Biochemist: The target is a helix-turn-helix transcriptional regulator from Brevundimonas.

Target sequence: MYAKMITPTRHCQYGVFTWEHTVPTITPLQVKLARTAVGLGVRELAQEAGVAPSTIQRFESGRGDMQSRTLDKVQQALEESGVIFIPADASGGPGVRMKA

Starting minibinder: QRRYTMSFRIYIDENGNLELVLHPSGSEVWLSLPGLSEEEQLRAFAKIIAELVEESAEEIFEKLAEAVEEVRRSRKEVAFNIGGITFEIRPKQ

Structural biologist: All structures and outcomes here come from prediction rather than measurement, so real binding may differ.

Biochemist: What does L33M/E51Q/L52T do to the binder?

Structural biologist: Predicted binding is reduced, so the starting design remains the incumbent. Binder Met33 touches target Met98, as the leucine does. In the binder's first helix, Gln51 still meets target Thr36 but gives up glutamate's hydrogen bond to it and the salt bridge to target Arg35. The shorter Thr52 loses target Lys32. Either helix replacement could be responsible.

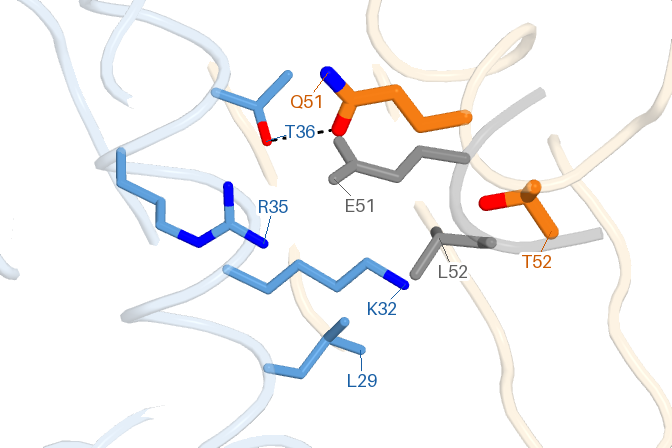
E51Q/L52T with target Leu29, Lys32, Arg35 and Thr36, showing old side chains in gray, new ones in orange and target residues in blue. The close-ups each come from a single predicted structure, whose polar contacts are dashed; the text counts only contacts that most of the models share.

Biochemist: And I48T, in the same helix?

Structural biologist: The modelled interaction gets weaker. Binder Ile48 rests against target Thr36, while threonine touches both Thr36 and target Leu33. Threonine offers less nonpolar surface, but the contacts alone don't explain the loss.

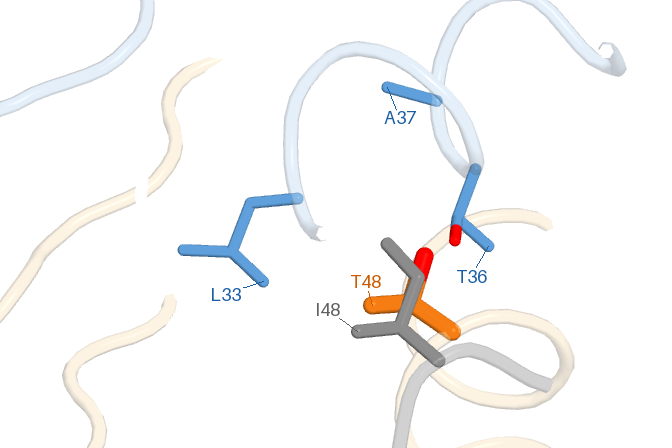
I48T with target Leu33, Thr36 and Ala37.

Biochemist: What about L31K?

Structural biologist: That brings a large predicted loss. Leu31, on the binder's third strand, lies against target Val96. With lysine, the binder cannot be placed reliably, plausibly because a charge is costly to bury against a hydrophobic surface.

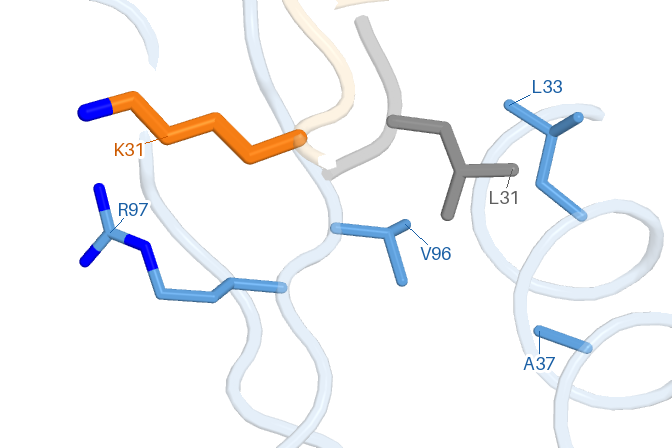
L31K overlaid on the incumbent's pose, with target Leu33, Ala37, Val96 and Arg97.

Biochemist: How does L31V fare?

Structural biologist: Predicted binding is greatly reduced. Binder Val31 touches target Leu33 instead of Val96, and binder Leu22 loses target Leu29. Being hydrophobic is apparently not enough here, and valine may be too short.

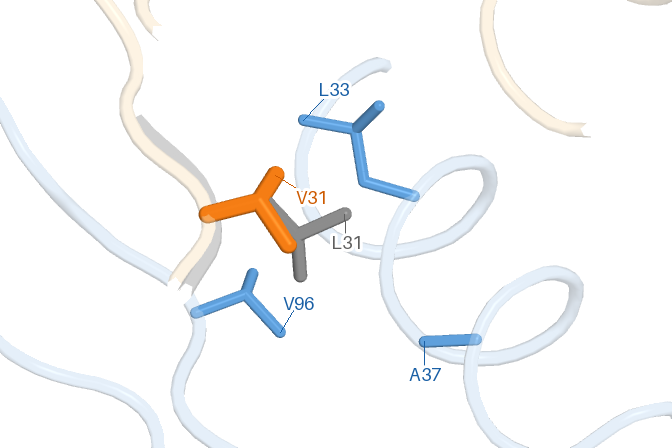
L31V with target Leu33, Ala37 and Val96.

Biochemist: What happens next door, with W30L?

Structural biologist: The modelled interaction gets much weaker. Binder Trp30 lies across target Ile86, Pro94, Gly95 and Arg97 and hydrogen-bonds to the backbone of Gly93. Its own backbone pairs with target Pro94 and Val96. The leucine variant has no dependable binding mode, suggesting that the broad indole ring helps hold that pairing in place.

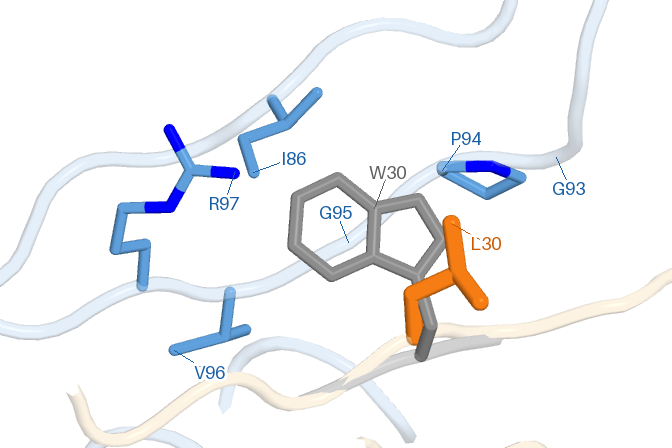
W30L with target Ile86, Gly93, Pro94, Gly95, Val96 and Arg97.

Biochemist: And E28T/V29L/E51Q?

Structural biologist: The result is a large predicted loss, with the binder's position left uncertain. In the incumbent, Glu28 only grazes target Gly92, Gly93 and Pro94, Val29 nestles against target Leu29, Leu33 and Pro94, and Glu51 pairs with target Arg35. Leucine might crowd valine's site, but the three effects cannot be separated.

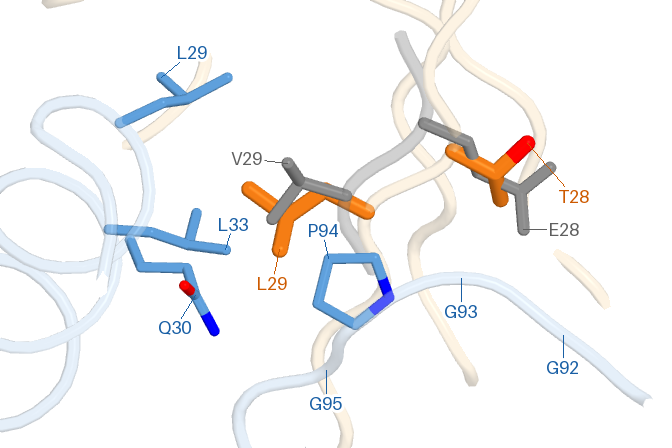
E28T/V29L with target Leu29, Gln30, Leu33 and Gly92 through Gly95.

Biochemist: What does W30E do?

Structural biologist: Predicted binding is sharply reduced, and no trustworthy complex emerges. Although target Arg97 is nearby, glutamate presumably cannot replace the ring's coverage of target Ile86, Pro94 and Gly95. Like leucine, it also lacks a side-chain hydrogen-bond donor.

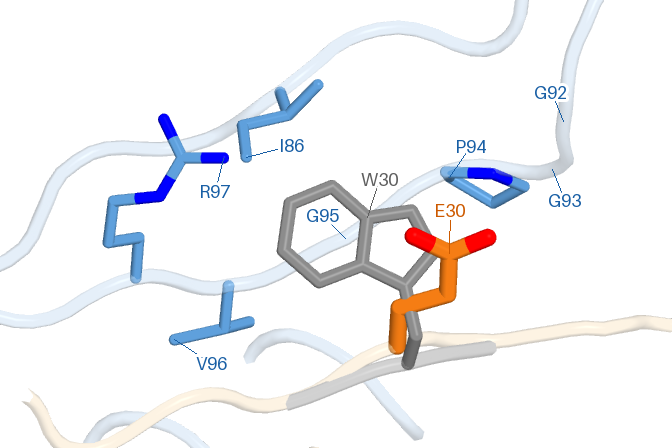
W30E with target Ile86 and Gly92 through Arg97.

Biochemist: What about L33M alone?

Structural biologist: The modelled interaction gets stronger, and this becomes the incumbent. Both residues reach target Met98 from the loop after the binder's third strand, so flexible methionine may simply fit that neighbor better. This also points to the helix replacements as the source of the first round's loss.

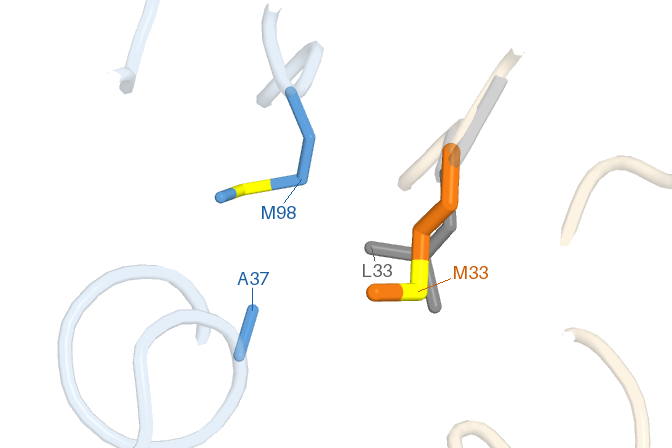
L33M with target Ala37 and Met98.

Biochemist: On that background, what does L31S do?

Structural biologist: It gives a large predicted loss. Binder Leu31 now touches target Leu33 as well as Val96, whereas the serine variant has no reliable placement. A small polar side chain would probably leave that hydrophobic patch unfilled.

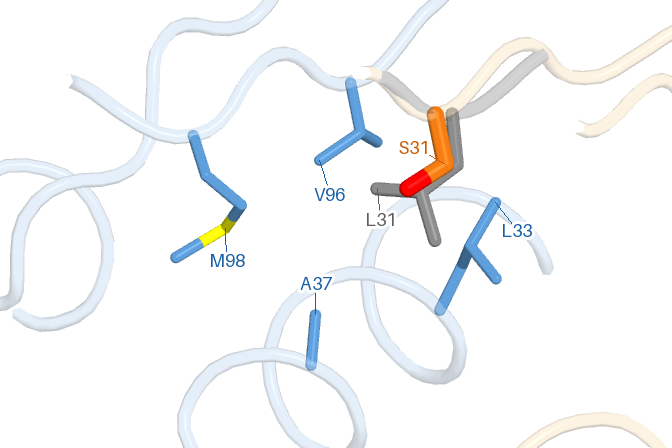
L31S overlaid on the incumbent's pose, with target Leu33, Ala37, Val96 and Met98.

Biochemist: And S32T/E51M/E54G?

Structural biologist: Predicted binding is improved, and all three carry forward. Binder Thr32 keeps serine's backbone hydrogen bonds to target Val96 and Met98, and threonine generally suits strands. Met51 stays against target Thr36 without the salt bridge to Arg35, so that bridge appears dispensable here. Loop position 54 makes no lasting target contact with either residue. Elsewhere, binder Leu31 gains target Ala37, and binder Leu52 gains Thr36. No single replacement can be credited.

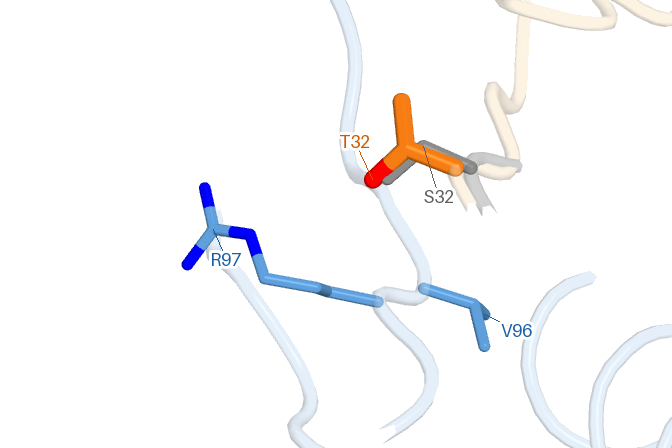
S32T with target Val96 and Arg97.

Biochemist: How does I48T behave in this incumbent?

Structural biologist: Predicted binding is essentially unchanged, so Ile48 stays. Either residue touches target Thr36 and Ala37, and binder Met51 picks up target Gly39 in the variant. The earlier penalty seems to depend on the surrounding residues.

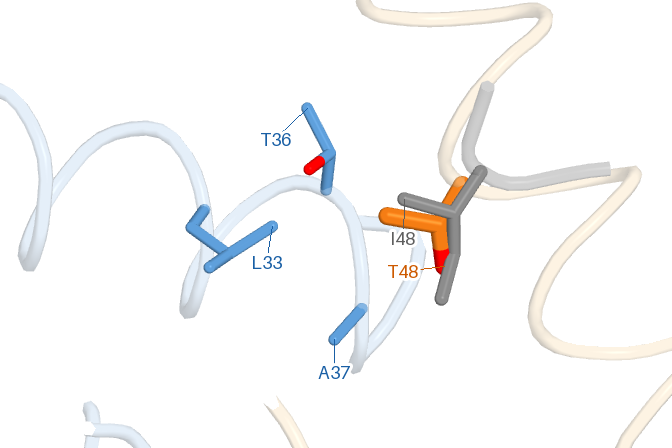
I48T with target Leu33, Thr36 and Ala37.

Biochemist: What about T5G?

Structural biologist: The modelled interaction holds about level, and the incumbent stands. Neither residue at this binder loop position consistently engages the target, so removing the side chain probably costs the interface little.

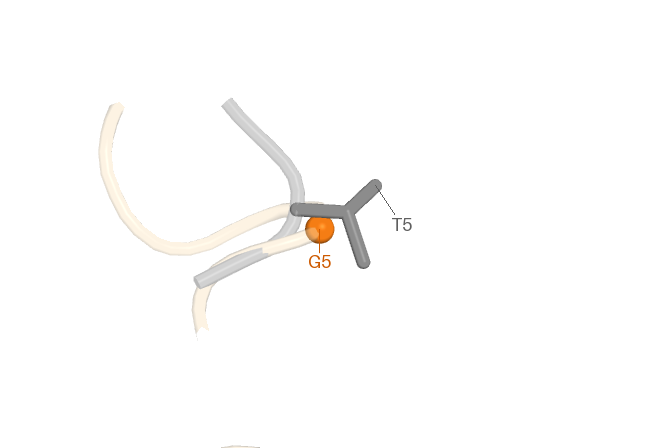
T5G, with no target residue close enough to draw.

Biochemist: And P24W?

Structural biologist: That is a predicted gain, making a new incumbent. On the binder's second strand, both proline and tryptophan touch target Leu29, but the larger ring may cover it more fully. Replacing proline also restores a backbone NH, which could suit the strand. Nearby, binder Val29 trades target Pro94 for Gly95.

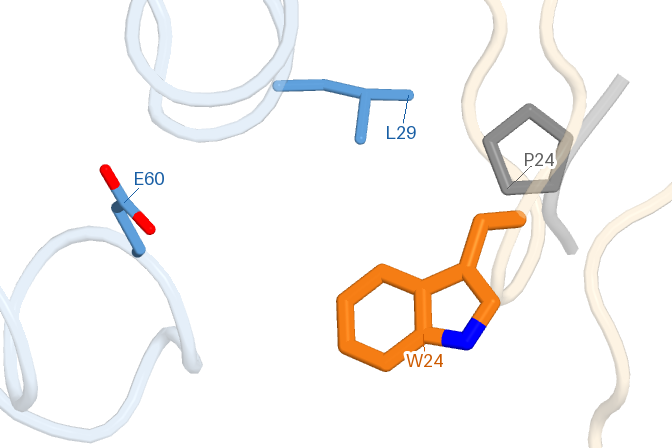
P24W with target Leu29 and Glu60.

Biochemist: What comes of M6I/L31M/M51Q?

Structural biologist: Predicted binding stays about the same, and none is kept. Binder Ile6 loses methionine's loop contact with target Lys32, while Gln51 still meets target Thr36. Binder Met31 retains target Leu33, Val96 and Met98 but loses Ala37. Methionine seems a workable substitute for leucine, perhaps because it is long and nonpolar, though the three effects could offset one another.

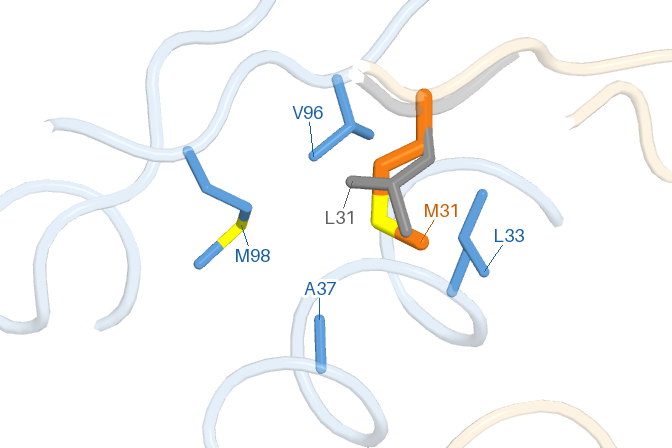
L31M with target Leu33, Ala37, Val96 and Met98.

Biochemist: What does I48T do with Trp24 present?

Structural biologist: There is no appreciable predicted gain or loss, so the incumbent keeps Ile48. Threonine preserves the contacts with target Thr36 and Ala37, and binder Met51 adds target Gly39 and Leu40. Extra contacts need not mean stronger predicted binding.

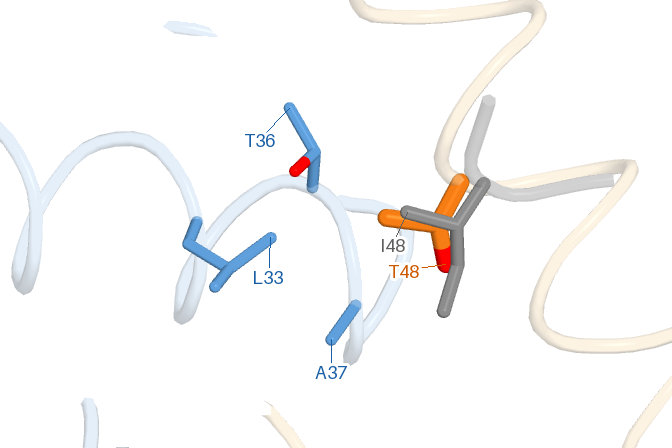
I48T with target Leu33, Thr36 and Ala37.

Biochemist: And S56D?

Structural biologist: Predicted binding is practically unchanged, and Ser56 stays. Neither residue in this binder loop stays in touch with the target, so the added charge likely has no partner there to attract or repel.

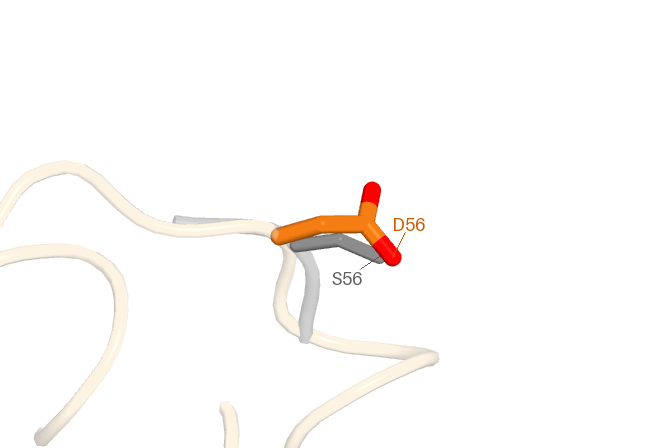
S56D, with no target residue close enough to draw.

Biochemist: How about V29P/L31F/M33I?

Structural biologist: The modelled interaction gets far weaker, leaving no credible arrangement. In the incumbent, Val29 touches target Leu29, Gln30, Leu33 and Gly95, Leu31 touches target Leu33, Ala37, Val96 and Met98, and Met33 also meets Met98. Proline could distort the strand, phenylalanine could overfill the site, and isoleucine could fit less well, but none is tested alone.

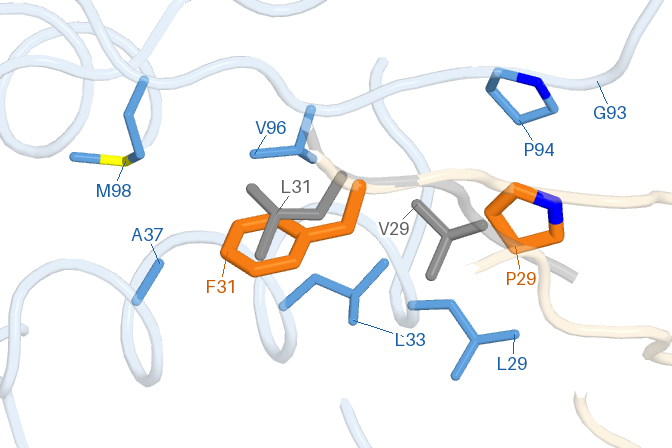
V29P/L31F with target Leu29, Leu33, Ala37, Gly93, Pro94, Val96 and Met98.

Biochemist: And V29D/L31I/P34L?

Structural biologist: A large predicted loss follows, again without a reliable complex. Binder Asp29 would put a charge beside target Leu29 and Leu33. Ile31 branches close to the backbone, like the valine tried there, and Leu34 replaces a rigid loop proline that touches target Arg97. Any of them might contribute.

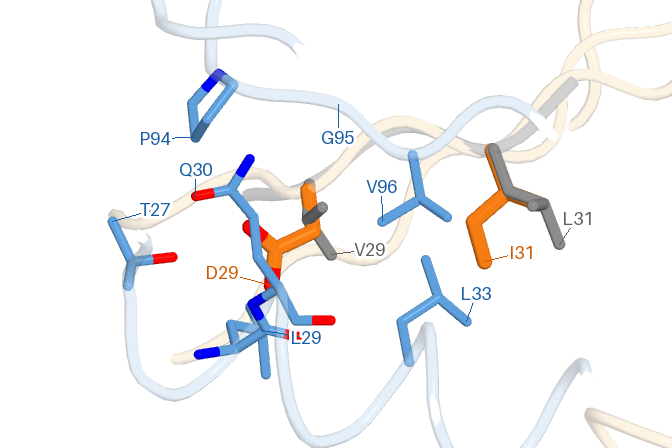
V29D/L31I overlaid on the incumbent's pose, with target Thr27, Leu29, Gln30, Leu33, Pro94, Gly95 and Val96.

Biochemist: Which design comes out best overall?

Structural biologist: The incumbent carrying P24W/S32T/L33M/E51M/E54G. Its predicted binding is greatly improved over the start, and its interface is modelled with confidence.

Final sequence: QRRYTMSFRIYIDENGNLELVLHWSGSEVWLTMPGLSEEEQLRAFAKIIAMLVGESAEEIFEKLAEAVEEVRRSRKEVAFNIGGITFEIRPKQ

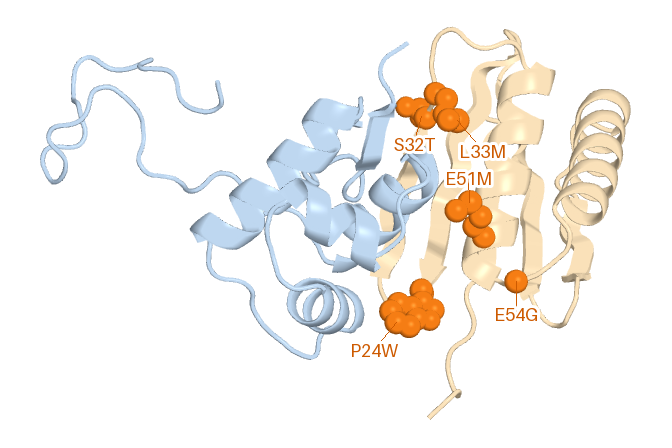
The whole final complex, with the target in pale blue, the binder in pale orange and side chains that differ from the start as orange spheres.

Biochemist: So what does this target want from a binder?

Structural biologist: The predictions favor a strand whose backbone, at binder positions 30 and 32, pairs with target Pro94, Val96 and Met98, supported by well-fitted hydrophobic side chains. Position 30 favors tryptophan, spanning target Ile86, Pro94 and Gly95. Position 31 favors leucine, or possibly methionine, among target Leu33, Ala37, Val96 and Met98. Valine at 29 is the cautious choice, although its alternatives appear only in combinations.

Around that strand, the predictions favor binder Trp24 against target Leu29 and binder Met33 against target Met98. Binder Ile48, Met51 and Leu52 cover the target helix around Thr36, with more latitude at 48 and 51 in the later designs. Binder loop positions 5 and 56 seem to matter little. The predictions argue most strongly against trading Trp30 for a smaller side chain, or putting a short or charged one at 31.